Tuning a nanobody against an Actinoplanes kinase

The target was a serine/threonine protein kinase from Actinoplanes, possibly just one domain of it: MQQIEITHEGVSVTSRSDPLMSLFGTEMRPGVTDVVNLPWAEITRITLTRFDVPPGYPRSTSLEIDVAWGEYVTVHEDAEGFAAAVRELCRLSGRPITEDGPIWPAPDGS

The starting binder was a 126-residue nanobody: QVQLQESGGGLVQAGGSLRLSCAASGNTSNLNAFGWYRQAPGKERELVASIRSDVRLIYADSVKGRFTISRDNAKNTVYLQMNSLKPEDTAVYYCAARPRVTGSSLLYDDDDYDYWGQGTQVTVSS

Co-folded model of the target and the binder:
């Protein structure tokens, strides 16, 4: 399960994995909480991406957050705070909300 | 290649604290992730904490709030501060490291560590 929050400092993404359980109910590894805090300066762009699940299923949407080292974070649309994060990113960048495409940073000015 | 050396293990009473250190040497310029794992007798090795690119921290739920991972990039050293220790924390603690992989996800999903230390024993008595 994912959460995303837009803060003054940047973007915070939390991802939680449940404990890995055997077929007999034995815990094979504990649950894990991963927190990624991305300062605005580390982020090169944020894009809404629509992609196919198996043919015949509704498409799903993700935020693709690219960072300076070519690394990335993908946040799926079912994440807590997803819609609010998209709205805030578009507000900060001055971009309209679209179904896919770049949503942050602001377009090159002219 | 890369060598990892753990230190700081030992015997401590329940409720006590220990600080583990992991010094990396060799070709360390490309390392971007470090992890602490532990293995108790008769159990599988498990993740305790990891730190990646200084922006990403992972903790096992069993140690969250008690353990803190940190990194000193200038010294190529990773620390595990262990507070409020319990007998259940008794294990051999291993340091692990991996190089930066361009174009990779920052979220934990299948990190494999290429380099491992020999381990340091932590024993928590009641």
């Amino acid at each position: 399960m994912q959460q995303i929050e837009i803060t003054h400092e940047g973007v915070s993404v939390t991802s939680r994995s449940d404990p890995l359980m055997s077929l007999f109910g034995t815990e094979m590894r504990p649950g894990v909480t991963d927190v990624v805090n991305l300062p605005w300066a580390e982020i090169t762009r944020i894009t809404l991406t629509r992609f196919d699940v198996p043919p015949g299923y509704p498409r799903s949407t993700s935020l693709e957050i690219d960072v300076a080292w070519g690394e990335y974070v993908t946040v799926h649309e079912d994440a807590e705070g997803f819609a609010a994060a998209v709205r805030e990113l578009c507000r900060l960048s001055g971009r309209p909300i679209t179904e896919d495409g770049p949503i942050w940073p602001a377009p090159d000015g002219s | 290649q890369v060598q990892l050396q753990e230190s700081g293990g030992g015997l401590v009473q329940a409720g006590g604290s220990l600080r583990l250190s992991c010094a990396a040497s060799g070709n360390t310029s490309n390392l971007n992730a470090f992890g602490w794992y532990r293995q108790a007798p008769g159990k599988e090795r498990e993740l305790v904490a990891s730190i990646r690119s200084d922006v990403r921290l992972i903790y096992a739920d069993s140690v969250k709030g008690r353990f803190t991972i940190s990194r000193d990039n200038a010294k190529n050293t990773v620390y595990l501060q262990m507070n409020s220790l319990k007998p259940e924390d008794t294990a051999v603690y291993y340091c692990a490291a991996r190089p930066r992989v361009t174009g990779s996800s920052l979220l934990y999903d299948d990190d494999d560590y290429d380099y491992w230390g020999q381990g340091t024993q932590v024993t928590v008595s009641s």

The site centered on two target strands, V32 to P39 and G70 to V73. The nanobody's CDR2 made backbone hydrogen bonds along the first and its CDR3 along the second, while its framework touched the target's loop at P30 and G31. Greasy target side chains such as V36, W69 and V73 lay alongside the acids D34 and E71. Numbering runs sequentially along each chain, without an antibody scheme.

All structures and rankings here were predicted by computer, and none was measured in an experiment. Each design was built on and compared with the best so far, called the template. Substitutions came in pairs, so neither partner can take sole credit or blame.

The first design, I58T with T102L, ranked far better. In CDR2, I58 had rested against target V32 and D34. Threonine kept that packing and added a hydrogen bond to D34, plausibly a better match for an acid. In CDR3, T102 had only grazed target W69, and leucine found no lasting contact. This became the template.

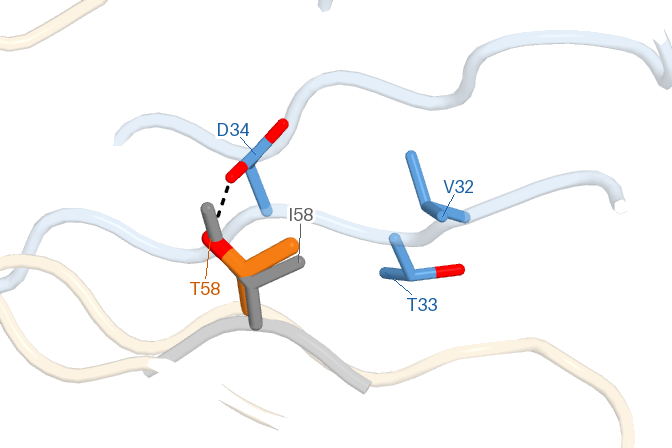
I58T beside target V32, T33 and D34, with the old side chain gray, the new one orange and target residues blue. Throughout, dashed lines are the polar contacts of just the one model drawn; the text goes by what most predictions agree on, which may be fewer bonds.

R56G with L106K ranked much lower. Binder R56 had formed a salt bridge with target D34 and leaned on V36, while binder L106 had packed against target E71 and V73. Glycine removed one side chain, and lysine brought charge to a partly greasy patch. The pair could not be placed reliably on the target.

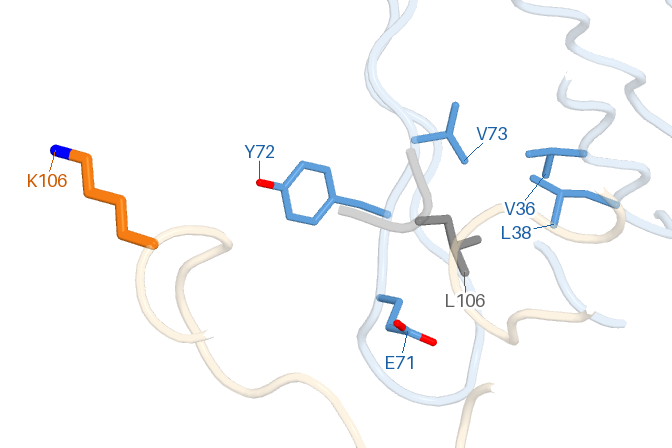
L106K laid onto the template's pose, near target V36, E71 and V73.

V55L and L106P together ranked far worse. Binder V55 had bonded to the backbone of target N37 and touched L38 and W69, and binder L106 had bonded to the backbone of target Y72. Proline lacks the amide hydrogen used in strand pairing, which may be why no convincing complex emerged.

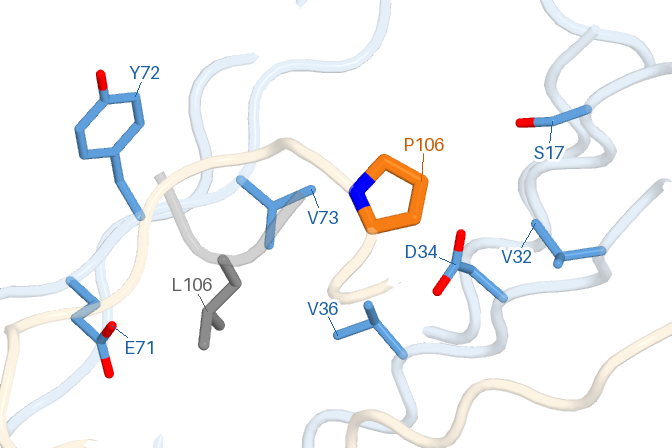
L106P laid onto the template's pose, near target E71, Y72 and V73.

Combining L57M with S105G gave a much lower rank. Binder L57 had paired with the backbone of target V35, and binder S105 had sat against target Y72. The new arrangement was uncertain, perhaps because glycine loosened CDR3.

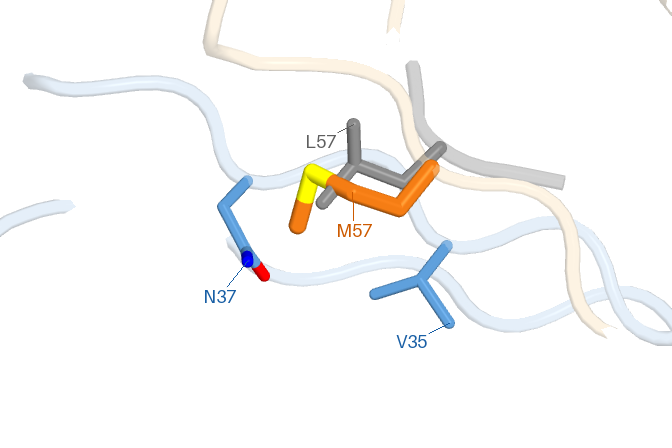
L57M near target V35 and N37.

L57F with T58S ranked higher. Phenylalanine retained leucine's backbone bond to target V35. Serine gave up threonine's packing on target V32 and D34 but kept the hydrogen bond to D34. Meanwhile, binder L47 reached target V32 and binder L106 reached target V36, so the smaller residue may have let the surfaces settle together. Both substitutions entered the template.

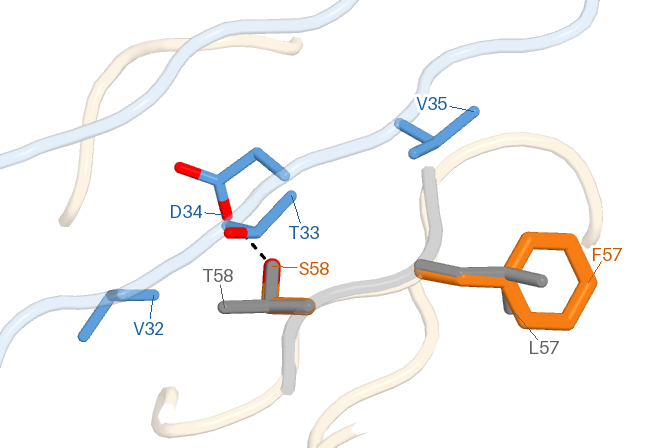
T58S and L57F beside target V32, T33, D34 and V35.

The design carrying G103D and S105V ranked far worse. Binder G103 had bonded to the backbone of target G70, and S105 had touched target Y72. Aspartate may have restricted the loop or repelled target E71, though the modelled complex was too doubtful to tell.

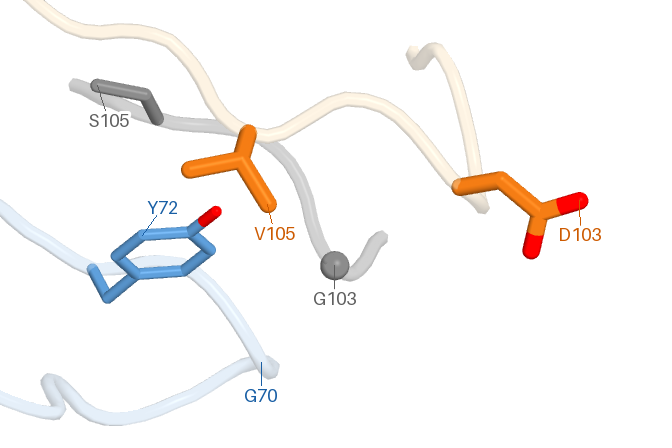
S105V and G103D near target G70 and Y72.

F57K plus S105K ranked much lower. Lysines replaced the binder residues that had paired with target V35 and rested on target Y72. Neither contact offered an acidic partner, a possible reason that no dependable pose was found.

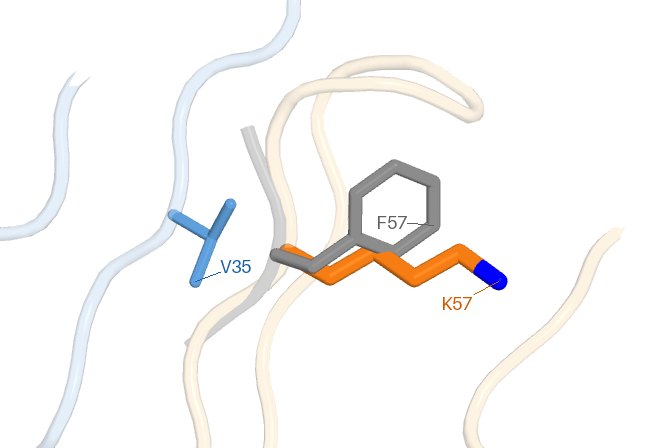
F57K laid onto the template's pose, beside target V35.

With R52L and S105P, the design ranked better. Leucine gave up binder R52's salt bridge to target E71 and made no consistent contact, but binder N32 in CDR1 gained a hydrogen bond to that acid. Proline lay against target Y72 as serine had, and its ring may have suited the aromatic surface while stiffening CDR3. Binder L102 and G103 now engaged target W69, which binder S53 and V55 had left. This was the new template.

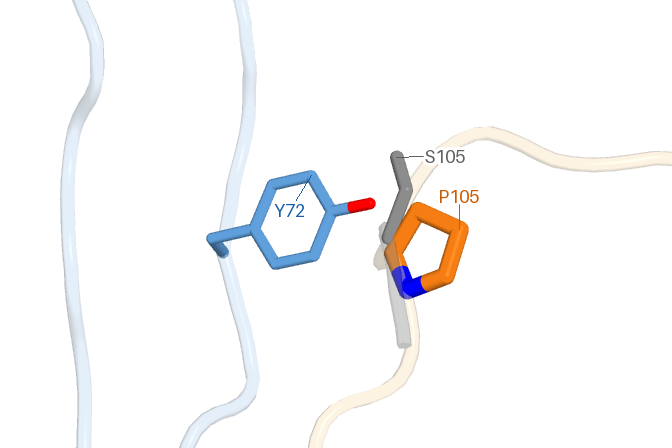
S105P against target Y72.

S53P with Y59N ranked far lower. In the template, binder S53 hydrogen-bonded to target E71, and binder Y59 paired with the backbone of target T33. Proline removed the serine hydroxyl and could have distorted CDR2. The prediction settled on no clear pose.

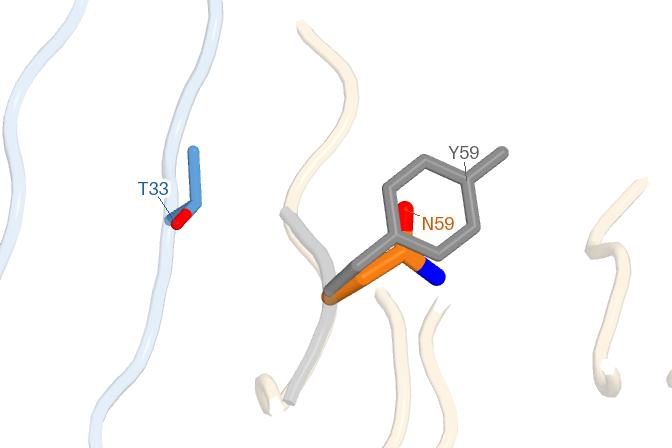
Y59N beside target T33.

The pairing of V55A and L107P ranked far worse. Binder V55 had packed on target L38, and binder L107 had spread across target S15, D34, V36 and V73. Both replacements had less greasy reach, which might have contributed to the lack of a credible complex.

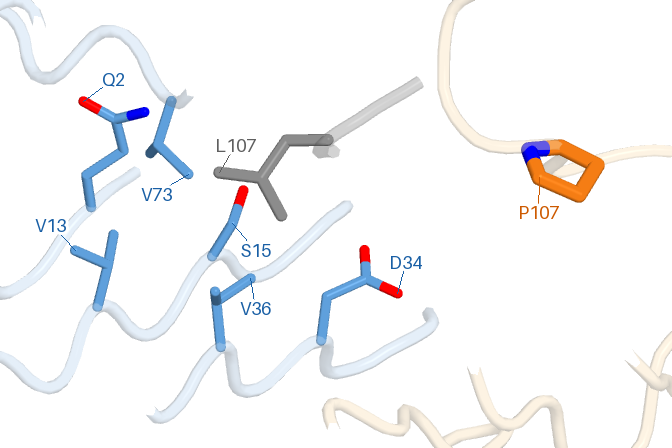
L107P laid onto the template's pose, near target S15, D34, V36 and V73.

R100I with L106F ranked much worse. Isoleucine still touched target W69 but could not replace arginine's salt bridge to E71. Phenylalanine kept leucine's contacts and added target V36 and W69, while binder L102 and G103 lost W69 and binder S53 lost E71. The extra packing apparently did not make up for the lost polar bonds.

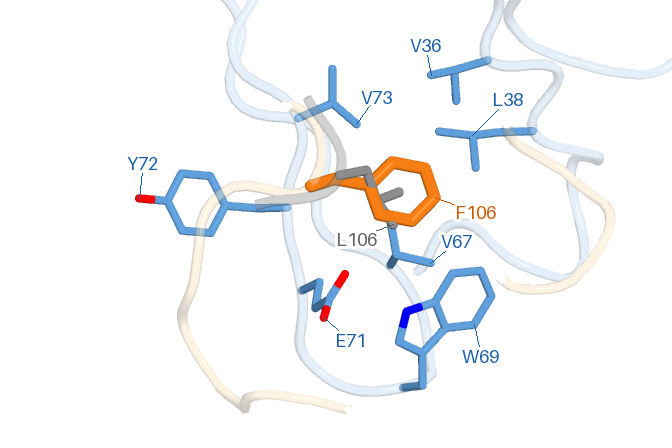
L106F among target V36, W69, E71, Y72 and V73.

Y59N, this time with S104H, ranked lower. Both positions kept their backbone bonds, to target T33 and Y72 respectively. Histidine also pressed against target E71, and binder R100 lost its salt bridge there, suggesting crowding around the acid. The survival of the T33 bond also hinted that S53P had contributed to the earlier loss of pose.

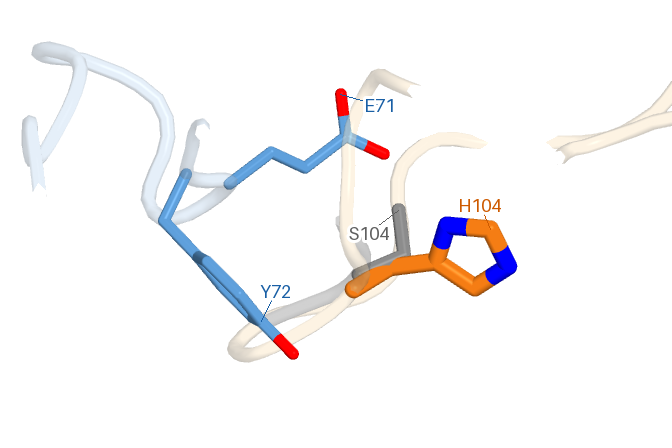
S104H beside target E71 and Y72.

V55H and S104N made a design that ranked far lower. The old binder residues had paired with the backbones of target N37 and Y72. Both replacements were larger and may have disturbed that pairing, but the placement was too uncertain to show how.

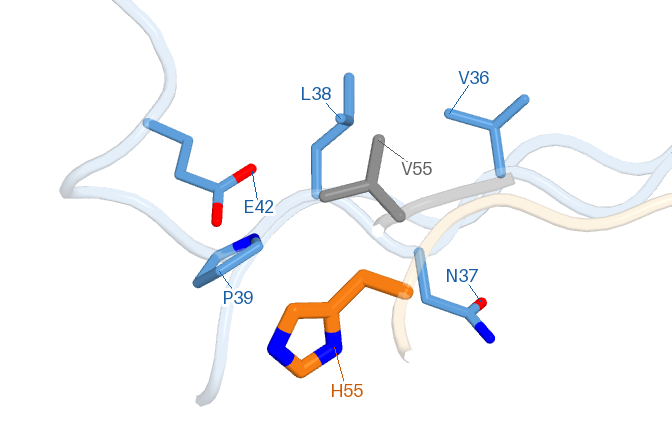
V55H near target V36, N37, L38 and P39.

S58T with P105L ranked worse. Threonine kept serine's hydrogen bond to target D34 and added packing there, but binder L47 lost target V32. Leucine reached beyond target Y72 to E71 and V73, and the backbone bond to Y72 moved from binder S104 to G103 and L105. That shift suggested that proline had helped set the loop's alignment.

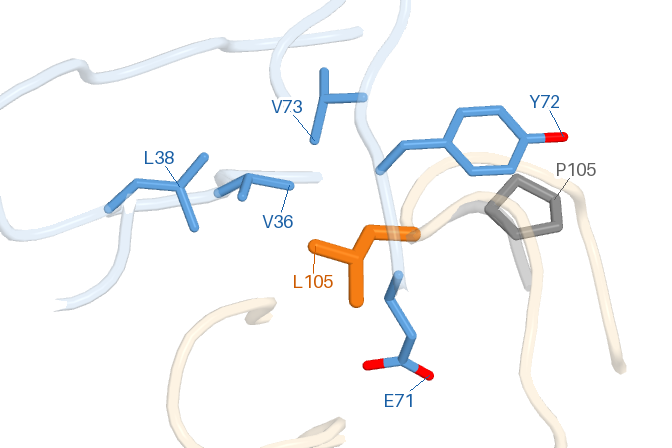
P105L beside target E71, Y72 and V73.

L102I with L107N left the rank about the same. Isoleucine touched target W69 just as leucine had. Asparagine let go of target S15, D34 and V36, but stayed on V73 and hydrogen-bonded to the backbone of T74, perhaps an even trade. The template was retained.

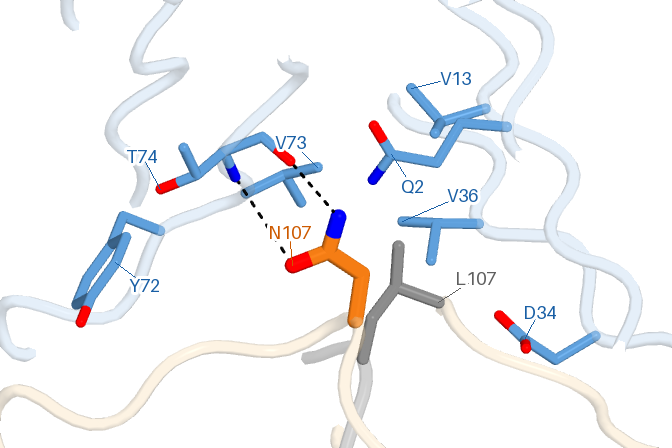
L107N near target V36, V73 and T74.

R100K plus L106R ranked much lower. Despite keeping the charge, lysine lost the salt bridge to target E71 and only brushed W69. Arginine held none of leucine's contacts with target E71, Y72 and V73, and binder N32 and S53 also lost E71. Positive charge alone seemed insufficient near this acid.

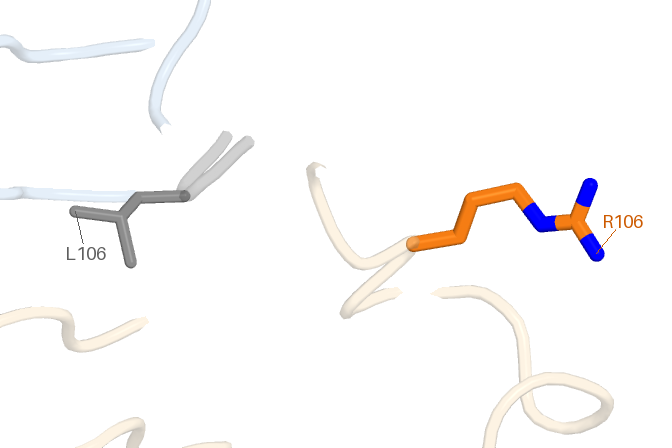
L106R with the old binder laid onto the new pose, and no target residue close enough to draw.

V55I with S58T ranked lower. Isoleucine reproduced valine's contacts with target N37 and L38, while threonine kept the bond to target D34 and added packing on V32 and D34. Binder L47 again lost V32, as though threonine's methyl competed for that spot. Binder N32 and S53 also lost their bonds to target E71, for no obvious reason.

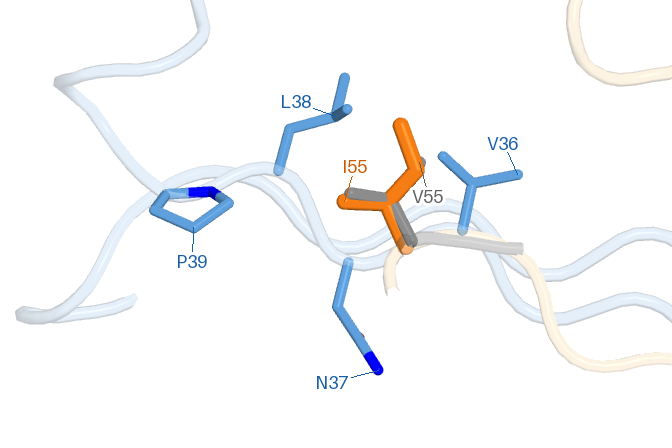
V55I beside target V36, N37, L38 and P39.

L106F, now with L107S, ranked far worse. Serine lost leucine's whole patch on target S15, D34, V36 and V73. Phenylalanine again reached target V36 and W69, while binder S53 and R100 lost their bonds to target E71. Since E71 lost these partners in both F106 designs, the ring may have been too bulky here.

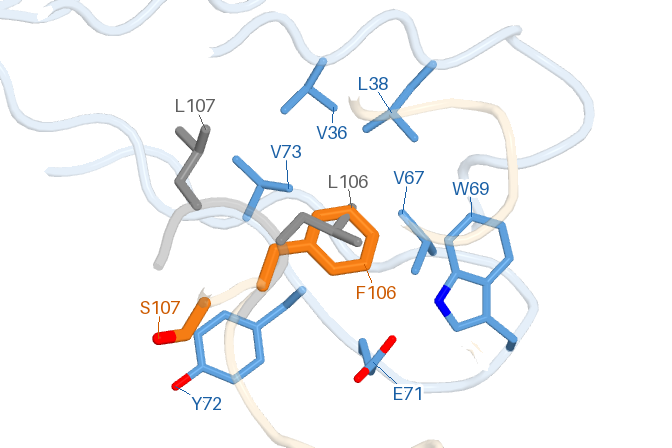
L106F and L107S near target V36, W69, E71 and V73.

R56Y with S104R ranked much lower. Binder R56 had lain against target V36, and binder S104 had paired with the backbone of target Y72. The complex could not be modelled with confidence, possibly because arginine, like the other larger residues at 104, crowded the strand.

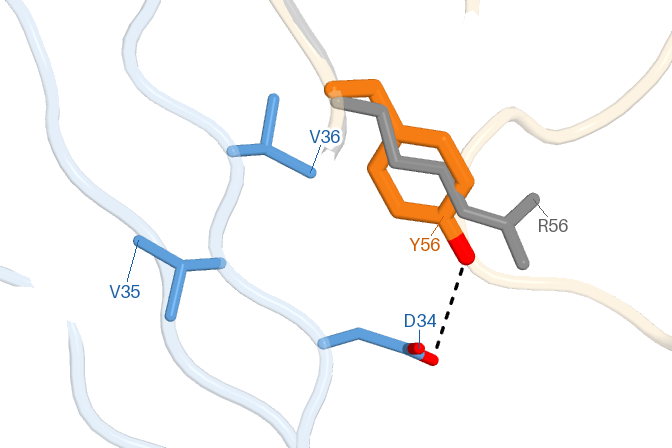
R56Y near target D34, V35 and V36.

The best design overall was the template completed by R52L and S105P, which also carried L57F, I58S and T102L. It ranked far better than the start, though its predicted interface was only moderately confident.

Its sequence was: QVQLQESGGGLVQAGGSLRLSCAASGNTSNLNAFGWYRQAPGKERELVASILSDVRFSYADSVKGRFTISRDNAKNTVYLQMNSLKPEDTAVYYCAARPRVLGSPLLYDDDDYDYWGQGTQVTVSS

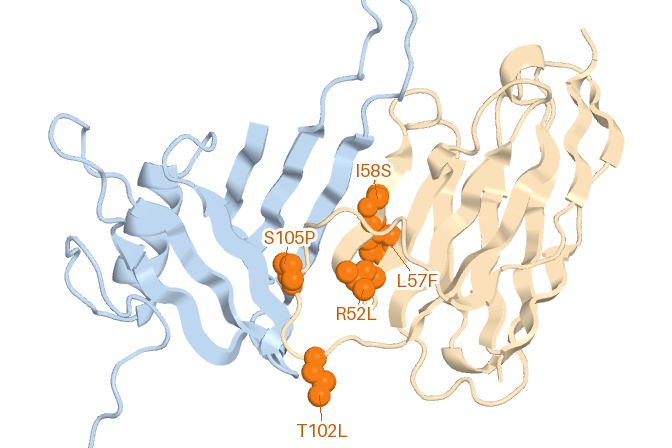
The final complex, with the target pale blue, the binder pale orange and side chains that differ from the start as orange spheres.

For this target, the predictions favor a binder that pairs backbone to backbone with both strands, through V55, F57 and Y59 in CDR2 and through S104 and L106 in CDR3. They favor a small hydroxyl at binder position 58 for target D34, leaving V32 to binder L47, and they favor surrounding target E71 with binder N32, S53 and R100. The preferred CDR3 has an aliphatic residue at 102 against target W69, glycine at 103, serine at 104, proline at 105 against target Y72 and leucine at 106 against target V73. Position 107 appears to accept leucine or an asparagine that reaches target T74.

Allowing for the paired substitutions, the predictions argue against replacing binder V55, R56 or R100, enlarging S104, or putting charge, proline or phenylalanine at 106. Added packing tended to rank lower when it came at the cost of the polar bonds to target E71.